Side-chain changes in a minibinder for ribosomal protein uS11

The target was small ribosomal subunit protein uS11 from Cutibacterium acnes.

Target sequence: MATAGHKGAPKTKVRRKEKKNVVAGQAHIKSTFNNTIIAITDPSGAVISWASAGTVGFKGSRKSTPFAAQMAAEAAGRRAMEHGMKRVDVFVKGPGSGRETAIRSLGAVGLEIGPISDVTPVPHNGCRPPKRRRV

Starting binder sequence: MLNMTNEELAVLLDSYTADELMDLFGAVDDVVDELEEAGDEGLADLLRKVRNLKRQIQIEMDERVRRRREDQ

This is the structural model for those sequences.
């Protein structure tokens, strides 16, 4: 039982703080010319899962392909669904060609795709950062 | 940033929003790609440092997934 061979001891972190199941949340897609990065969050902005073209194994110019965007979105989406996610509103940032593929792939893994917004901050009323953790 | 210890990076990155971390990760990952593609032996130390920064950003994001317990 208490062997040194198990690196992360089996820990069950019981959290009584139930605010709500993470059934609906947000998908944040950052699509650059060279990469696609996806983070799935709850409504407050806390990260539930994330992936990028690189984290799913693509390198160099292959990270800019629709297939890489597909694989990144599938990875992030699947993990979010394992935590109960059913629906995401999508927030897209950047000019990359992978954004459509990422959105479609989130739907293909089973998430309902809600409103899609381009959240590039441009007005002088710009988005304020979410509250930060203490220093 | 590239000269910080992993402990210093963890503290710094903890102060970033998720949006800032995504932006930083994208930029760092692009630099790693450029250095790997160039294959310049004279930049091997730089490549090592930028790879480590990439790894520390990934660690911070993974930690936020774990810390989500506060919002659950």
């Amino acid at each position: 039982m208490a062997t040194a061979g198990h690196k992360g001891a089996p820990k069950t972190k019981v959290r009584r703080k139930e605010k709500k199941n993470v059934v609906a949340g947000q998908a944040h897609i950052k699509s650059t010319f060279n990469n696609t990065i996806i983070a799935i969050t709850d409504p407050s902005g806390a990260v539930i899962s994330w992936a990028s073209a690189g984290t799913v194994g693509f390198k160099g110019s292959r990270k800019s392909t629709p297939f890489a965007a597909q694989m990144a979105a599938e990875a992030a989406g699947r993990r979010a669904m394992e935590h109960g996610m059913k629906r995401v509103d999508v927030f897209v940032k950047g000019p990359g060609s992978g954004r459509e593929t990422a959105i479609r792939s989130l739907g293909a893994v089973g998430l309902e795709i809600g409103p899609i917004s381009d959240v590039t901050p441009v007005p002088h009323n710009g988005c304020r950062p979410p509250k930060r953790r203490r220093v | 940033m590239l000269n910080m210890t992993n402990e210093e990076l963890a503290v710094l990155l903890d102060s970033y929003t998720a949006d800032e971390l995504m932006d930083l990760f994208g930029a760092v990952d692009d630099v790693v790609d450029e250095l790997e593609e160039a294959g310049d032996e004279g930049l091997a130390d730089l490549l090592r440092k930028v790879r480590n920064l990439k790894r520390q950003i990934q660690i911070e994001m993974d930690e936020r997934v774990r810390r989500r317990r506060e919002d659950q």

Every structure and binding effect described here was predicted by computation, and none was measured.

The first variant combined V65L, in the binder's third helix, with Q72D at its tail, and its predicted affinity for the target decreased sharply. V65 had rested against the target's V47 and I48, while Q72 had grazed target residues K17 through K20. The variant could not be placed on the target with confidence, so its contacts offered no explanation, and neither mutation could be singled out.

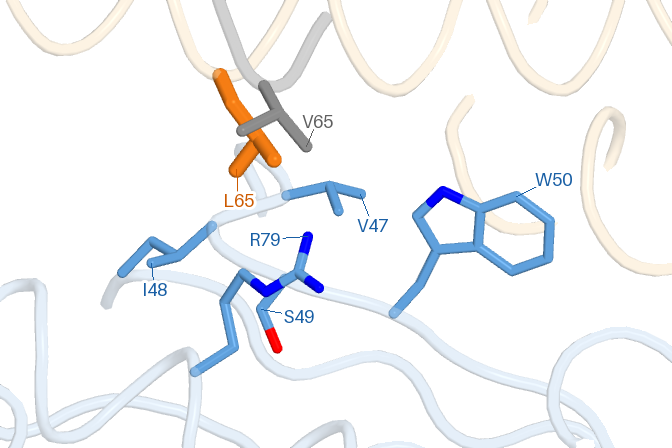
V65L beside target residues V47, I48, S49 and W50, with the old side chain in gray, the new one in orange and the target's residues in blue. Dashes in these pictures mark polar contacts in a single prediction; the text follows the consensus of the predictions, so the two can differ.

Grafting R66E and D71E onto the starting design left its modelled grip about the same. Neither third-helix position made lasting contact with the target before or after, which probably explains why even a charge reversal was tolerated. The starting design was kept.

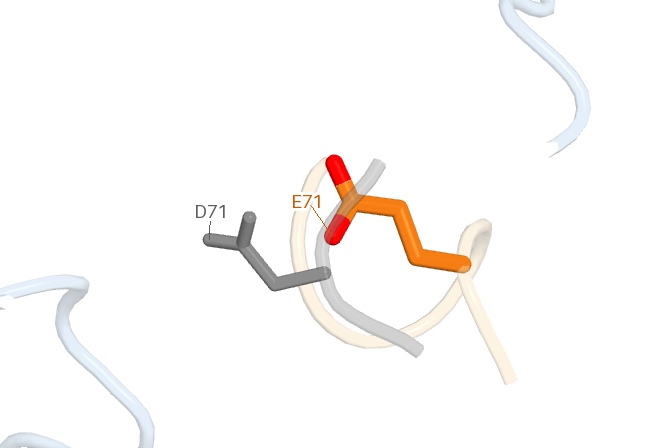
D71E, with the old binder laid onto the new pose and no target residue near enough to draw.

When D19V was introduced into the second helix, predicted binding improved. The aspartate had formed a salt bridge with the target's K93, whereas the valine packed against the target's H28. Covering a ring with a compact nonpolar group may have been worth more than the charge pair, especially as the binder's D23 still paired with K93. This became the best design so far.

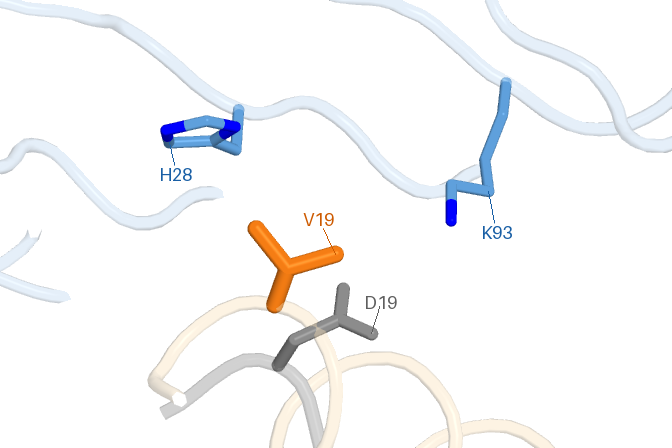
D19V with the target's H28 and K93.

The R64M variant's computed affinity decreased, and the mutation was dropped. Arginine and methionine both lay against the target's V47 from this third-helix position, and the binder's R68 even gained a contact with the target's A46. The contacts did not account for the loss.

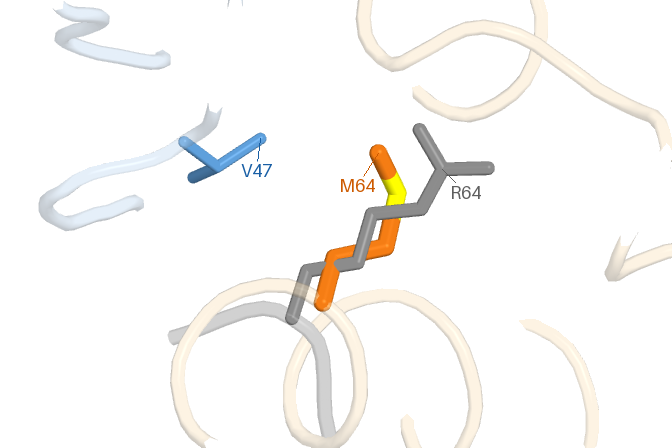
R64M next to the target's V47.

Adding D33E to the best design so far left its predicted grip essentially unchanged. The longer glutamate preserved the salt bridge from the second helix to the target's K63 and also packed against that lysine. The extra reach apparently bought little, and D33 stayed.

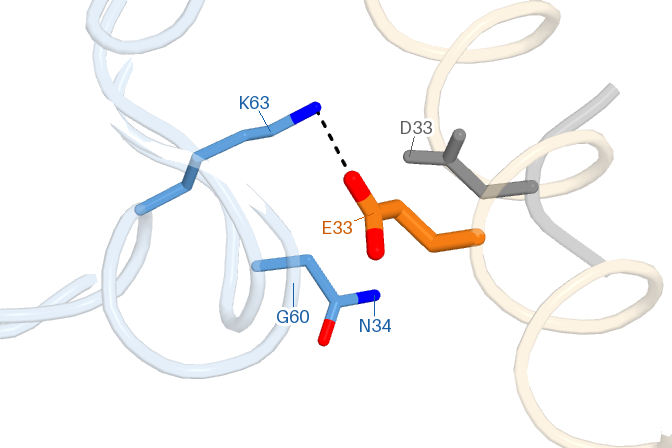
D33E with target residues N34, G60 and K63.

When D23L and R68I were introduced together, modelled binding declined. In the second helix, leucine touched the target's K30 but could not replace the aspartate's salt bridges to K30 and K93. In the third, isoleucine only skimmed the target, much as arginine had. The lost charge pairs were a plausible cause, though the two mutations were not separated. Neither was kept.

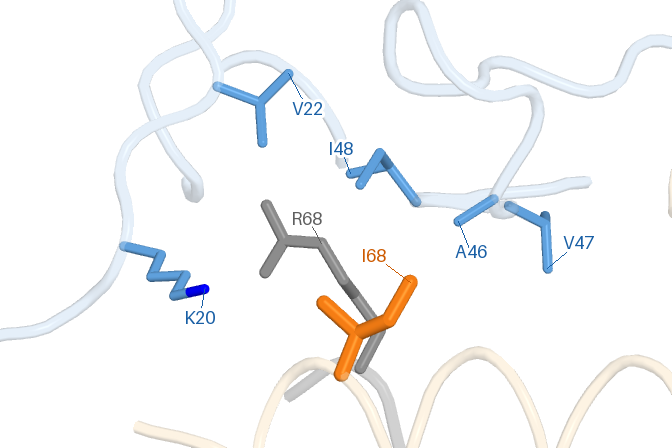
R68I near the target's V22, A46, V47 and I48.

The predicted affinity of the variant with F25V and Q72D decreased, and it was set aside. The ring of F25, in the second helix, had lain against the target's I37 and W50, while the smaller valine scarcely reached I37. The tail lost its faint contacts, and the binder's R64 came away from the target's V47. Removing the ring probably mattered, but Q72D may have contributed.

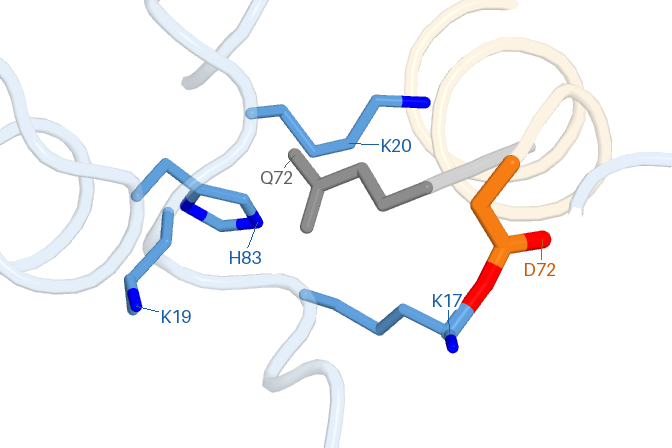
Q72D with target residues K17, K19, K20 and H83.

Grafting F25D and D30S onto the second helix loosened the binder's computed grip. Aspartate at position 25 still met the target's I37 but lost W50, and it brought a charge to a nonpolar surface. Serine at position 30 gave up the contact with the target's N34. Either could have been costly, and both were discarded.

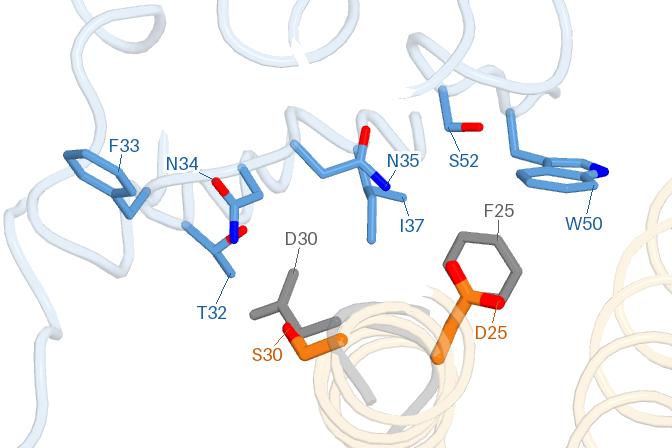
F25D and D30S with target residues including N34, I37 and W50.

When D62M was introduced into the third helix, predicted binding declined. The aspartate had formed a hydrogen bond with the target's W50, whose ring NH is a good partner for a carboxylate. Methionine merely brushed the ring, suggesting that the polar bond was worth more than added hydrophobicity. D62 was retained.

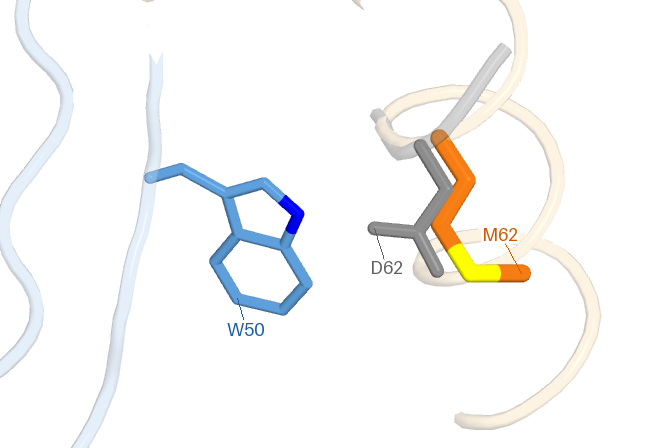
D62M beside the target's W50.

The modelled affinity of the variant with F25Y and R68F increased greatly. Tyrosine kept an aromatic ring against the target's I37 and W50. At position 68, where arginine had made only glancing contacts, phenylalanine settled against the target's V22, I48 and H83. Covering that largely nonpolar patch seemed the likelier source of the gain, although neither mutation was tried alone. Both were carried forward with D19V.

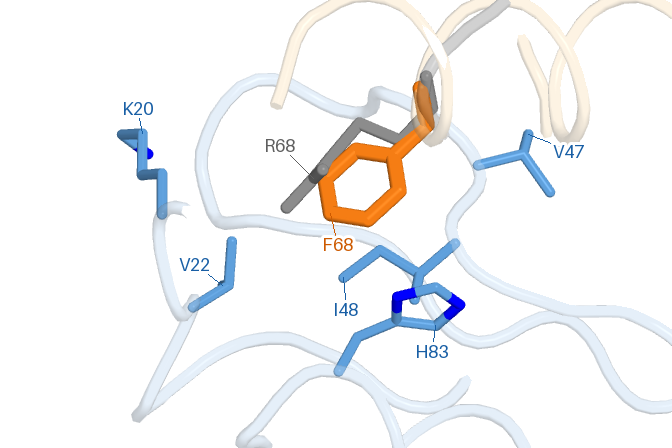
R68F with the target's K20, V22, V47, I48 and H83.

Putting Y25S and F68V into this new best design loosened its predicted grip severely. Serine lost the target's W50 and hardly reached I37. Valine touched the target's A46 and I48 but no longer V22 or H83, and the binder's Q72 left the target's K19. Both replacements appeared too small to stand in for the rings, and neither was adopted.

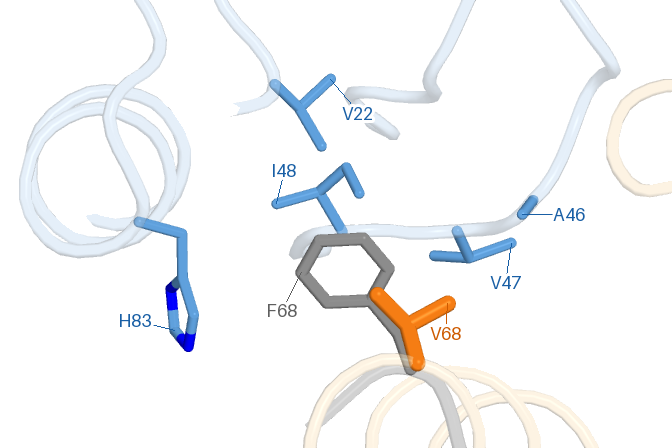
F68V among target residues V22, A46, I48 and H83.

When R64Y and F68W were introduced into the third helix, computed binding declined steeply, and the pair was rejected. Tyrosine still met the target's V47, and tryptophan still covered V22, I48 and H83. The losses were elsewhere: the binder's V65 parted from the target's S49, and its Q72 from the target's K19. Two bulky rings a turn apart may have disturbed how the helix sat.

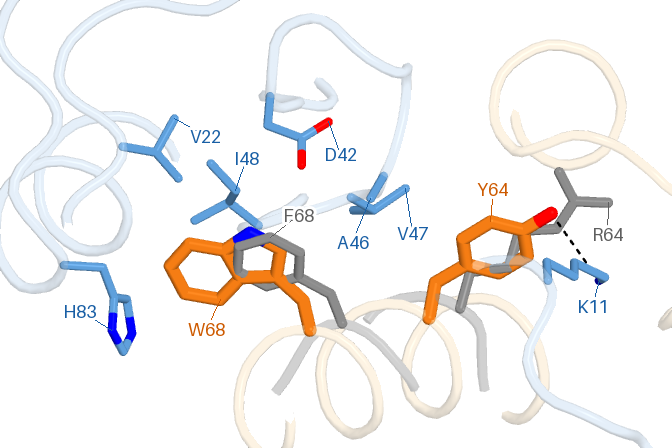
R64Y and F68W with target residues including V22, V47, I48 and H83.

The predicted affinity of the variant with M22N and Y25H decreased sharply. M22, in the second helix, had stretched across the target's strand residues H28, I29, I37, I38 and A39. Asparagine covered less of this surface, though it hydrogen-bonded to the target's W50 and the backbone of H28 and I37. Histidine kept the target's W50 but lost I37. The binder's D23 also lost its bridge to the target's K30, and its D62 the bond to W50. The new polar bonds evidently did not compensate, and the variant was dropped.

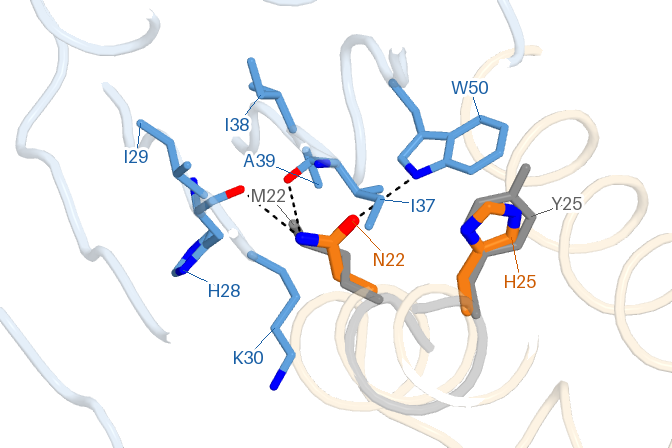
M22N and Y25H with target residues including H28, I37, A39 and W50.

Grafting M61W and R69Q onto the third helix loosened the modelled grip, so neither was kept. Tryptophan reached the target's A39 and V47 as well as the W50 that methionine had touched, while position 69 stayed against the target's H83. Meanwhile, the binder's M22 lost the target's I38 and A39 and picked up K30. The large ring may have crowded M22, though an effect of R69Q could not be excluded.

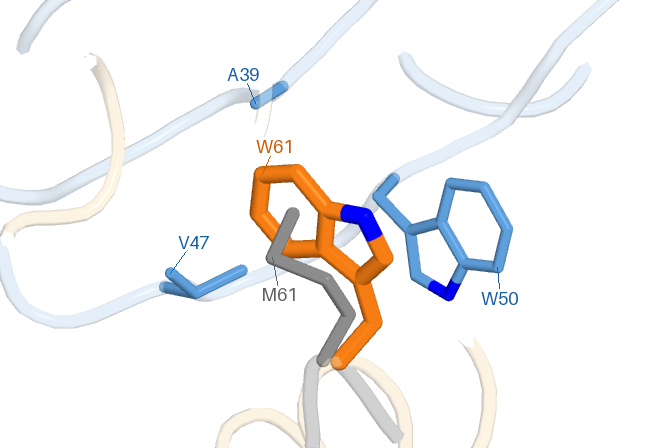
M61W with the target's A39, V47 and W50.

When M22Y was introduced alone, predicted binding declined greatly. Tyrosine held the target's H28, I29 and A39 and added K30, but lost I37 and I38. The binder's R69 also ended up near the target's similarly charged R79. A rigid ring probably could not follow this surface as flexible methionine did, and M22 stayed.

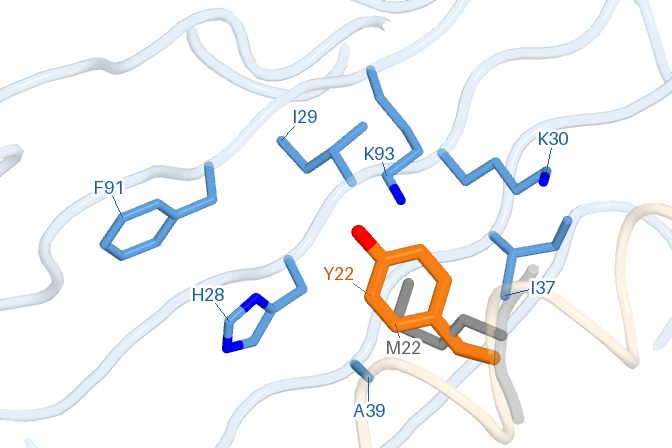
M22Y among target residues H28, I29, K30, I37 and A39.

The D23Y variant's computed affinity decreased. Tyrosine lay against the target's K30 and K93 but had no charge to pair with them. Together with the earlier leucine variant, this suggested that the lysines favored an acidic partner over packing alone. The aspartate was retained.

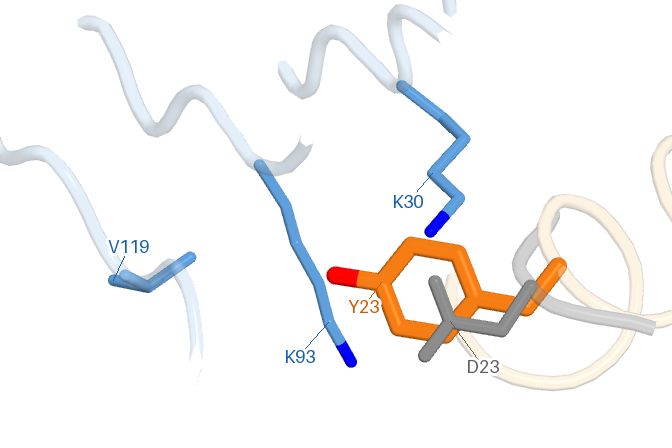
D23Y with the target's K30, K93 and V119.

Grafting F68W alone onto the best design so far left its predicted grip about the same. Tryptophan covered the target's V22, I48 and H83 as phenylalanine had, though the binder's Q72 lost the target's K19. The steep decline of the earlier pair therefore pointed to R64Y, by itself or in combination with the tryptophan. F68 was kept.

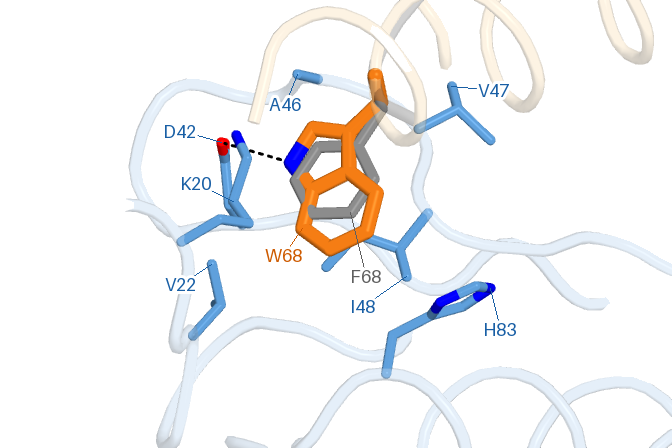
F68W with target residues including V22, I48 and H83.

When D33N was introduced, modelled binding held steady. The neutral asparagine exchanged the salt bridge with the target's K63 for contact with its N34, and the binder's tail again left the target's K19. Since glutamate had also made little difference, this charge pair seemed dispensable. The mutation was not carried forward.

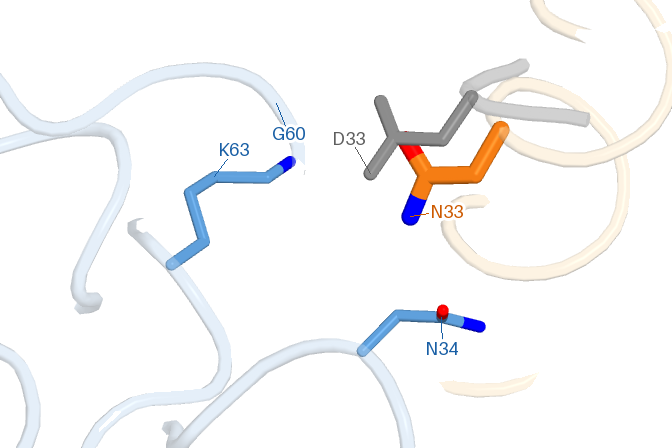
D33N near the target's N34, G60 and K63.

The predicted affinity of the variant with A18V and Q58E increased, and both mutations were kept. In the second helix, alanine had only grazed the target's T41, G45 and V47, whereas the larger valine packed against T41 and V47. In the third, glutamate lay against the target's W50 as glutamine had. The binder's M22 also gained the target's K30. Closer packing may have helped, as may extra negative charge facing a basic target, but their shares were unresolved.

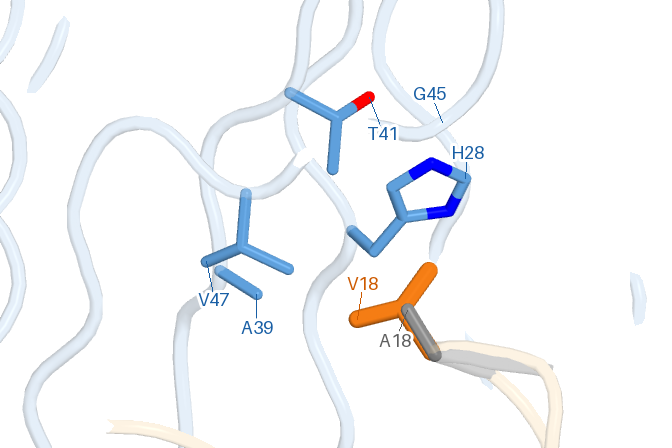
A18V with target residues including T41, G45 and V47.

That variant was the best design overall. It carried A18V, D19V, F25Y, Q58E and R68F, had a confidently modelled interface, and was predicted to bind far better than the start.

Final binder sequence: MLNMTNEELAVLLDSYTVVELMDLYGAVDDVVDELEEAGDEGLADLLRKVRNLKRQIEIEMDERVRRFREDQ

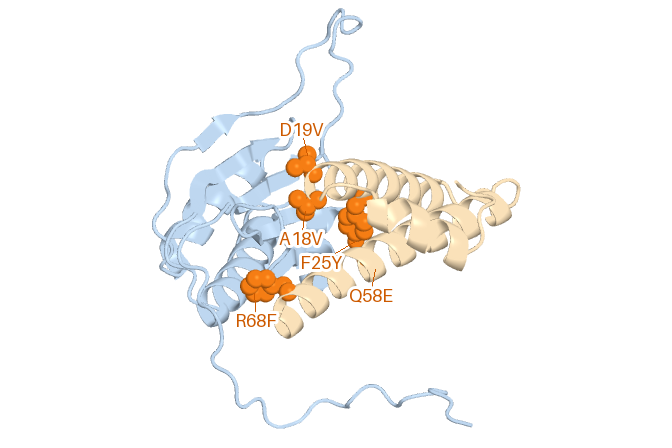
The final complex, with the target in pale blue, the binder in pale orange and the side chains that differ from the start as orange spheres.

For this target, the predictions favored well-fitted nonpolar side chains laid across its strands. On the binder's second helix, that meant a flexible methionine at 22, an aromatic ring at 25 against the target's I37 and W50, valine at 19 against its H28, and probably valine at 18. On the third helix, it meant phenylalanine or tryptophan at 68 to cover the target's V22, I48 and H83. Two binder aspartates were also favored: D23 for the target's K30 and K93, and D62 for its W50. Binder positions 33, 66 and 71 tolerated the changes tried.

The predictions argued against replacing those two aspartates with hydrophobic residues, shrinking the rings at 25 and 68, or putting a short polar group or a rigid ring at 22. They also favored leaving the binder's M61, R64 and V65 alone, although most of that evidence came from paired mutations. Added bulk seemed most useful where a side chain had fallen just short of a nonpolar patch, and risky where it already fitted.